Sequence changes in a minibinder against the phosphocarrier protein HPr

The target is the phosphocarrier protein HPr.

Target sequence: MPSHQAVVTAAVGLHARPAAMFVRAVNETGLPVLIARKGISAVDARSLLQVMAADFQTGCTVELSVNEELLDGPESAAHALAALQSLGSLLESQGASQQPVGS

Starting binder sequence: SGEEAKRLSKVLVKKMELVIENLKKEGKEPTMKNVMKEMDKIAFGDVDAVFDGDYSNVDEEDIPLLKEISEEALNEALKFIGRYIIEYFKKLNN

Predicted complex (target, then binder):
Amino acid sequence: MPSHQAVVTAAVGLHARPAAMFVRAVNETGLPVLIARKGISAVDARSLLQVMAADFQTGCTVELSVNEELLDGPESAAHALAALQSLGSLLESQGASQQPVGS
Amino acid sequence: SGEEAKRLSKVLVKKMELVIENLKKEGKEPTMKNVMKEMDKIAFGDVDAVFDGDYSNVDEEDIPLLKEISEEALNEALKFIGRYIIEYFKKLNN
Repeated sequence: MPSHQAVVTAAVGLHARPAAMFVRAVNETGLPVLIARKGISAVDARSLLQVMAADFQTGCTVELSVNEELLDGPESAAHALAALQSLGSLLESQGASQQPVGS
Repeated sequence: SGEEAKRLSKVLVKKMELVIENLKKEGKEPTMKNVMKEMDKIAFGDVDAVFDGDYSNVDEEDIPLLKEISEEALNEALKFIGRYIIEYFKKLNN
């Protein structure tokens, strides 16, 4: 199963604009991406409301994955892994470009 | 403000109730999955566009509230409705 770990770096966590940007990027991949962290079941990363309800806070490590059973062969798995790595880089870039109002 | 988040949360609960009614009218069973899918569209699935003043996917009656709401209040309302829907369907499965 393709998977990639990344750290949520946006100061507000995976909420508001950081969450919207992430979910938009997930939907642009066209892949059924899941996001999880230790202690909770994976949630559908295509859903802004599920991502926000899960409350991924700044500094937490998440696992991004795609259910391999939904992929069309090994080239699709390599494509999925590359997409997951790009999404992880997005999550890790949000701390450098994010300035919360009033901090 | 917390009052802004509360008002938007009430609007979103009413939208969820309408989504459930509409699914039943279409002969579809309301499930967490299909209600959440429809609510993601209504609950501003393109939230950064809303922050940039693009209300093309927003019901016209909600636009005045969204123009005045802070990002923090919008965040609180979206987190609330996501959790509310999840808990709603957990109760039905118990």

All structures and binding effects described here are predictions, not measurements, and may be mistaken.

1. With leucine in place of the binder's Phe51 and serine in place of Asn75, the modelled interface improves. Leu51 still rests against target Arg17, though without the backbone hydrogen bond that Phe51 made. Asn75 lay against target His15, Ala16 and Met52 and hydrogen-bonded to the Ala16 backbone, whereas Ser75 only grazes them. Binder Val47 gains contact with target Ala16. Smaller side chains may let the surfaces settle together, but neither change can be credited alone. This mutant becomes the parent sequence.

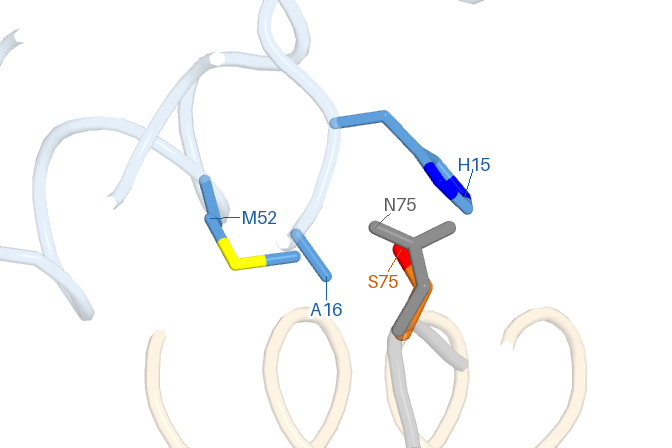
Serine in place of Asn75 near target His15, Ala16 and Met52, with the old side chain gray, the new one orange and target residues blue. Here and below, any dashes link polar atoms that lie close in one sampled model; some don't hold up in repeat predictions, and the text doesn't count them.

2. Tyrosine in place of Asp40, glutamate in place of Leu51 and tryptophan in place of Asp52 make the binder far less likely to bind, by the model. Asp40 hydrogen-bonded to target Ser47 and the backbone of Leu48 and Leu49, as a carboxylate often does at the start of a helix. Tyr40 makes none of these bonds. Glu51 and Trp52 touch target Arg17, but the salt bridge from position 52 is gone. The pose shifts, and binder Asp46 loses its salt bridge to target Arg24. The parent sequence stays.

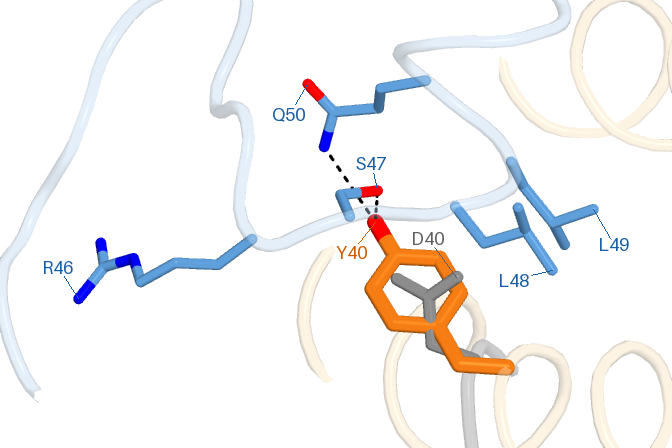
Tyrosine in place of Asp40, with target Arg46, Ser47, Leu48, Leu49 and Gln50.

3. Glutamine in place of Leu51, valine in place of Leu78 and tryptophan in place of Gly82 are predicted to be severely damaging. The model cannot place this mutant reliably, so its contacts are unknown. In the parent sequence, Leu78 lies against target Leu49 and Met52, and Gly82 skims target Leu49 and Ala53. Valine may be too short and tryptophan too bulky for this patch.

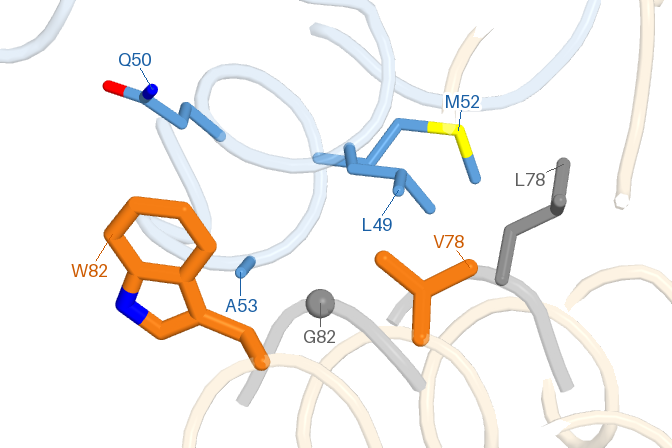
Valine in place of Leu78 and tryptophan in place of Gly82, with target Leu49, Gln50, Met52 and Ala53.

4. With threonine in place of Val19, arginine in place of Lys37 and aspartate in place of Phe44, the modelled interaction gets stronger. None of these positions touches the target consistently, before or after. Elsewhere, binder Ser75 gains a hydrogen bond to the backbone of target Ala16, and Lys79 settles against target Asp55. The binder's Asp46 loses its salt bridge to target Arg24, and Val47 leaves target Ala16. The contacts offer no clear explanation, so the effect may be indirect. All three changes enter the parent sequence.

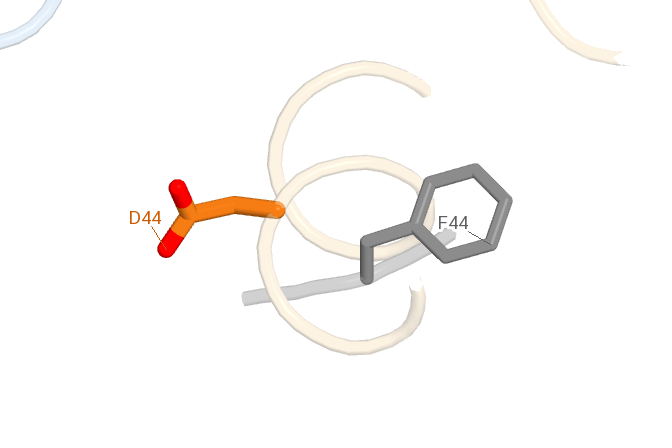
Aspartate in place of Phe44, with no target residue near enough to be drawn.

5. The modelled interface deteriorates sharply with isoleucine in place of Met39 and tyrosine in place of Gly82. Both old residues only brushed the target. Ile39 now presses on target Leu49, and Tyr82 on Leu49, Gln50 and Ala53. However, binder Met36 loses target Gln50, Ser75 loses its hydrogen bond and Lys79 leaves target Asp55. Bulk at position 82 may hold the surfaces apart. Neither change is kept.

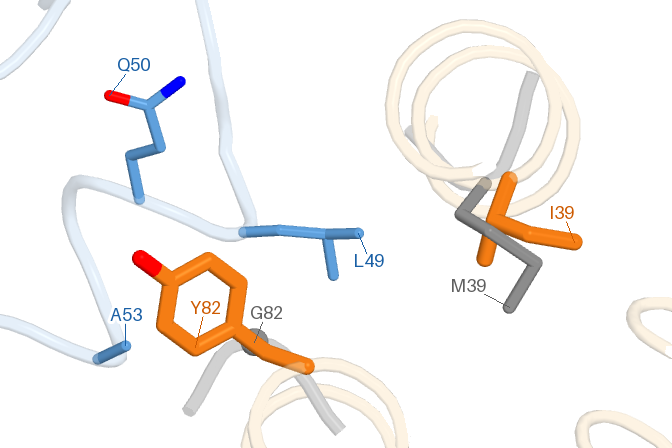
Tyrosine in place of Gly82 and isoleucine in place of Met39, with target Leu49, Gln50 and Ala53.

6. Given isoleucine in place of Leu78 and lysine in place of Ile85, the binder is much less likely to bind, by the model. No dependable pose emerges. Isoleucine branches closer to the backbone than leucine and may fit poorly against target Leu49 and Met52. Lysine puts a charge where Ile85 lightly touched the nonpolar target Leu49. Either could be responsible, and both are discarded.

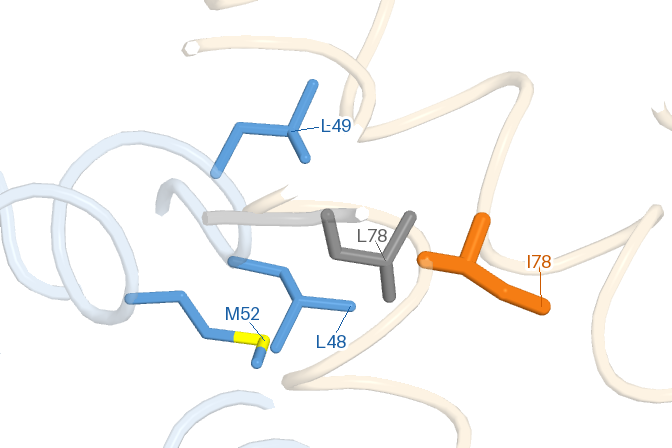
Isoleucine in place of Leu78, overlaid on the parent sequence's pose, with target Leu48, Leu49 and Met52.

7. Glutamate in place of Lys10, phenylalanine in place of Met32 and glutamate in place of Lys33 are predicted to be tolerated. Positions 10 and 33 make no lasting target contact with either charge. Phe32 rests on target Gln50, which Met32 hardly reached, and binder Asp52 gains a salt bridge to target Arg24. These additions bring no clear benefit, and the parent sequence stands.

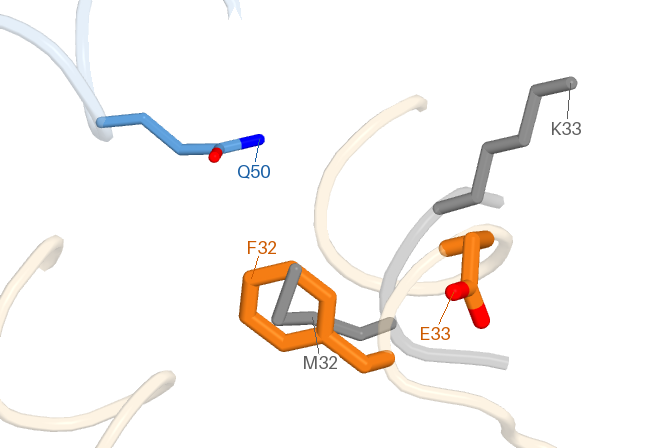
Phenylalanine in place of Met32 and glutamate in place of Lys33, with target Gln50.

8. With glutamine in place of Ala43 and arginine in place of Glu71, the modelled interaction gets much weaker. Gln43 loses the contact that alanine had with target Leu49. Glu71 formed a salt bridge with target Arg17, whereas Arg71 brings a like charge beside it, which is probably repulsive. Binder Ser75 also loses its hydrogen bond. A new bond from Arg71 to the backbone of target Gly102 and contact between binder Val47 and target Leu48 do not compensate, and the mutant is dropped.

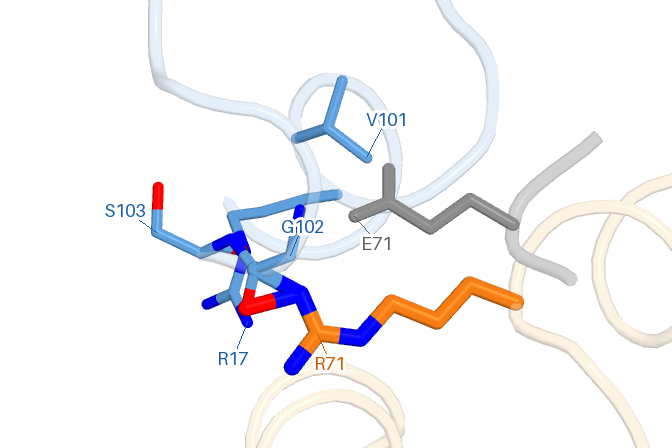
Arginine in place of Glu71, with target Arg17, Val101, Gly102 and Ser103.

9. Leucine in place of Asp40, arginine in place of Lys79 and isoleucine in place of Gly82 are predicted to be highly damaging. The pose is too uncertain to give contacts. Leucine's side chain cannot accept the hydrogen bonds that Asp40 did, and isoleucine may crowd target Leu49 and Ala53. Arginine retains the charge of Lys79, which lay against target Met52 and Asp55, but its own effect cannot be separated. None is retained.

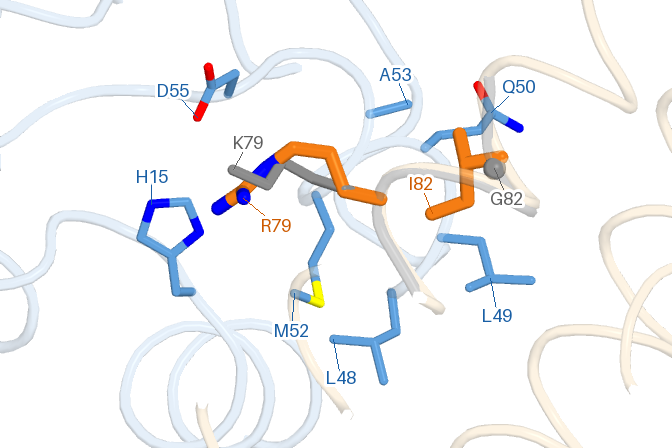
Arginine in place of Lys79 and isoleucine in place of Gly82, overlaid on the parent sequence's pose, with target residues including Leu49, Met52, Ala53 and Asp55.

10. With alanine in place of Asp40, valine in place of Ala43 and leucine in place of Lys79, the modelled interface deteriorates greatly. Ala40 makes no hydrogen bonds and scarcely reaches target Ser47 and Leu49. Val43 still touches target Leu49, but binder Leu78 and Ile81 lose it, suggesting disturbed packing. Leu79 stays beside target Asp55 and trades Met52 for Ala53. Binder Val47 and Asp52 gain contacts with target Leu48 and Arg24, respectively, without rescuing the mutant, and the parent sequence remains.

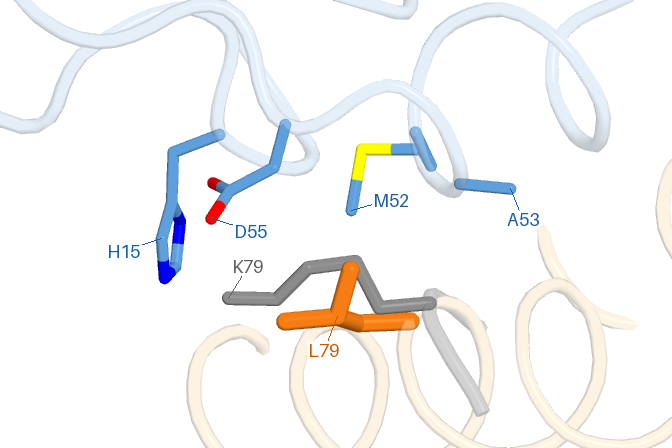
Leucine in place of Lys79, with target His15, Met52, Ala53 and Asp55.

11. A mutant with threonine in place of Asp40, serine in place of Ile81 and tyrosine in place of Ile86 is far less likely to bind, by the model. Thr40 keeps the hydrogen bond to target Ser47 but not those to the Leu48 and Leu49 backbone. Ser81 gives up most of isoleucine's nonpolar contact with target Leu49. These losses probably outweigh the closer contact of Tyr86 with target Ala53. The changes are set aside.

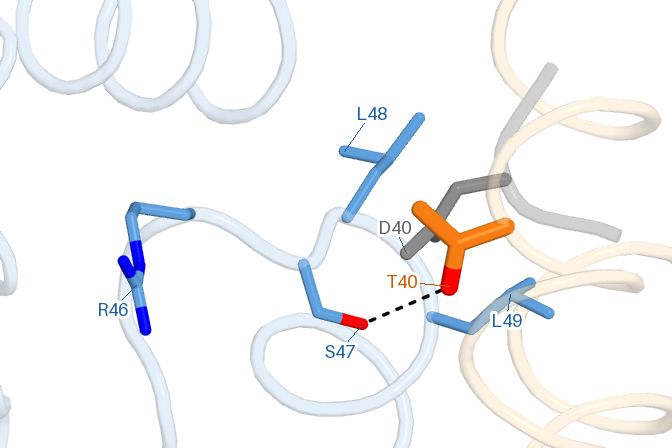
Threonine in place of Asp40, with target Arg46, Ser47, Leu48 and Leu49.

12. Methionine in place of Leu74 and serine in place of Lys79 leave the modelled interaction about as strong. Neither residue at position 74 holds a target contact. Ser79 exchanges lysine's contacts with target Met52 and Asp55 for a hydrogen bond to target His15, while binder Ser75 settles onto target Ala16. A positive charge at position 79 therefore appears dispensable. The parent sequence is retained.

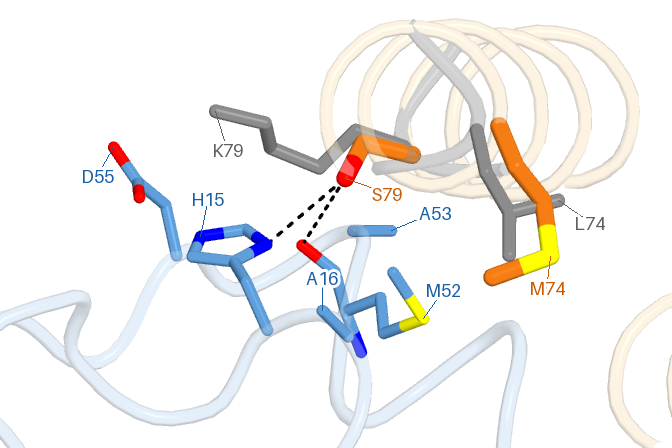
Serine in place of Lys79 and methionine in place of Leu74, with target His15, Ala16, Met52, Ala53 and Asp55.

13. Glutamate in place of Asp59, threonine in place of Ser75 and phenylalanine in place of Tyr88 are predicted to be tolerated. Positions 59 and 88 have no regular target contact. Thr75 lacks serine's hydrogen bond to target Ala16 but rests on target His15 and Met52. Binder Leu51 and Glu71 now touch target Ala16, while Asp40 packs less against target Leu49. The exchanges seem to balance, and none is adopted.

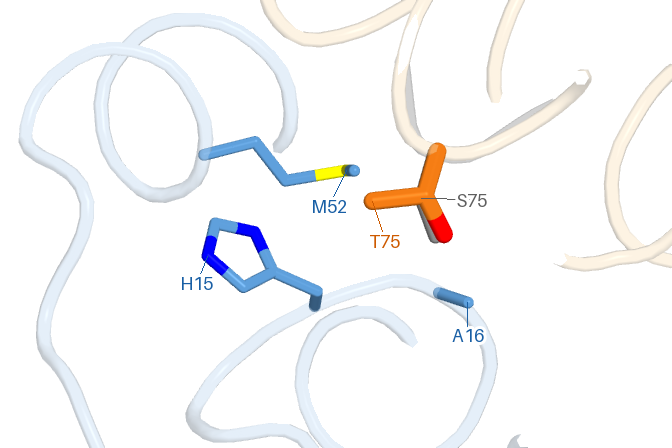
Threonine in place of Ser75, with target His15, Ala16 and Met52.

14. The modelled interaction gets weaker with glutamate in place of both Met39 and Asp40, and aspartate in place of Arg83. Glu40 preserves aspartate's hydrogen bonds, which may explain why this mutant suffers less than the others altered there. Glu39 brings a charge against the nonpolar target Leu49. Asp83 sits closer against target Ala53 than arginine did, in the neighborhood of the acidic target Asp55. Either new charge could be costly, and the parent sequence is unchanged.

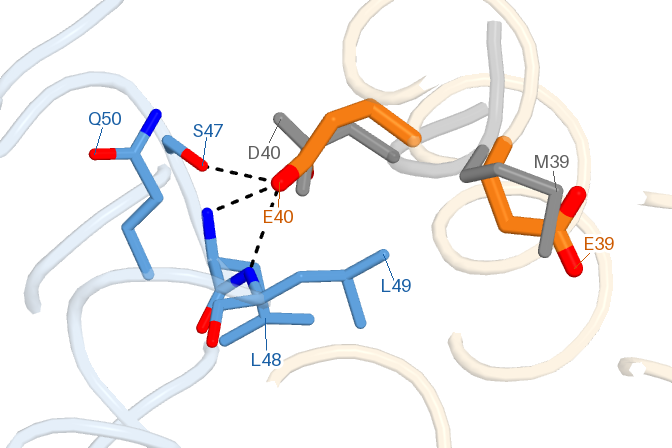
Glutamate in place of both Asp40 and Met39, with target Ser47, Leu48, Leu49 and Gln50.

15. With glutamate in place of Leu51, glycine in place of Ser75 and valine in place of Leu78, the modelled interface deteriorates. Glu51 adds a salt bridge and a backbone hydrogen bond to target Arg17. However, Gly75 loses the bond to target Ala16 and may loosen its own helix, while Val78 touches target Met52 but no longer Leu49. The new charge pair apparently cannot offset these losses, and the mutant is not kept.

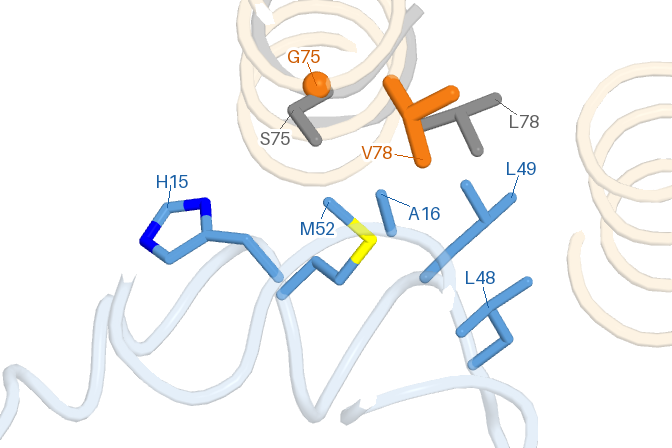
Valine in place of Leu78 and glycine in place of Ser75, with target His15, Ala16, Leu48, Leu49 and Met52.

16. With isoleucine in place of Leu51 and tryptophan in place of Leu74, the binder is about as likely to bind, by the model. Ile51 lies against target Arg17 as leucine did. Trp74 reaches target Ala16, which Leu74 did not, and binder Val47, Asp52 and Ser75 gain contacts with target Ala20, Arg24 and Ala16, respectively. The contacts do not explain why no benefit follows. The parent sequence stays.

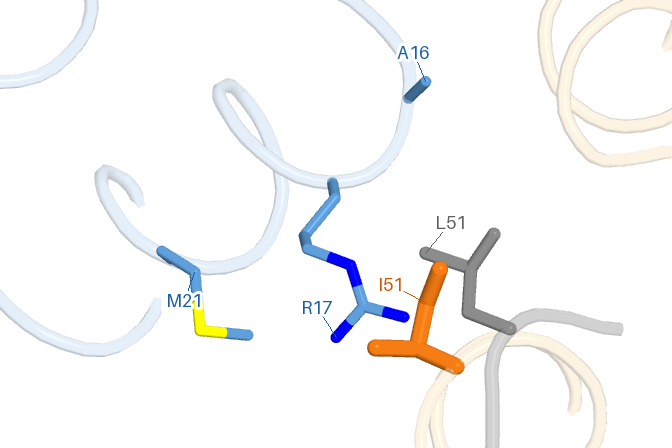
Isoleucine in place of Leu51, with target Ala16, Arg17 and Met21.

The best design is mutant 4, which carries Thr19, Arg37, Asp44, Leu51 and Ser75. It is far more likely to bind than the starting design, by the model, and its interface is predicted with confidence.

Final binder sequence: SGEEAKRLSKVLVKKMELTIENLKKEGKEPTMKNVMREMDKIADGDVDAVLDGDYSNVDEEDIPLLKEISEEALSEALKFIGRYIIEYFKKLNN

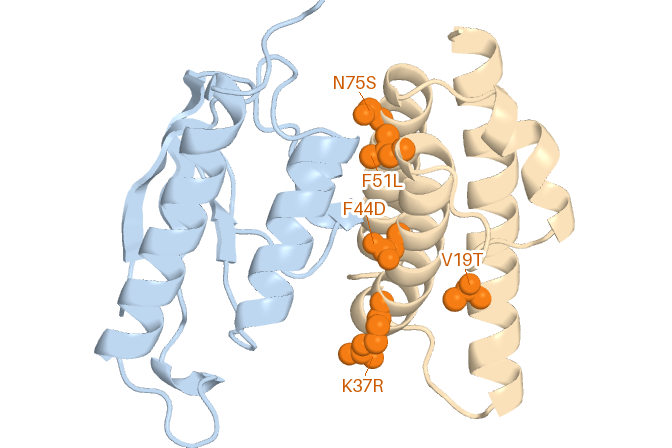
The final complex, with the target pale blue, the binder pale orange and side chains that differ from the start as orange spheres.

Because every mutant combines changes, preferences at single positions are inferences. The predictions favor a binder whose second and fourth helices surround target Leu49 with nonpolar side chains: Met36, a small Ala43, Ile81 and Leu78, which also covers target Met52. They favor aspartate at binder position 40, hydrogen-bonded to target Ser47 and the backbone of Leu48 and Leu49. Acidic residues suit the target's arginines, with binder Glu71 facing Arg17 and Asp48 facing Arg24. Leucine or isoleucine fits binder position 51 against target Arg17, and serine or threonine fits position 75 near target His15 and Ala16. Binder position 79 accepts lysine or serine.

The predictions argue against losing the carboxylate at binder position 40, enlarging Gly82 or Ala43, putting valine or isoleucine at position 78, and placing a positive charge at position 71. Extra contacts at the margins bring no clear predicted gain, and they do not make up for disturbing the packing and hydrogen bonds around target Leu49.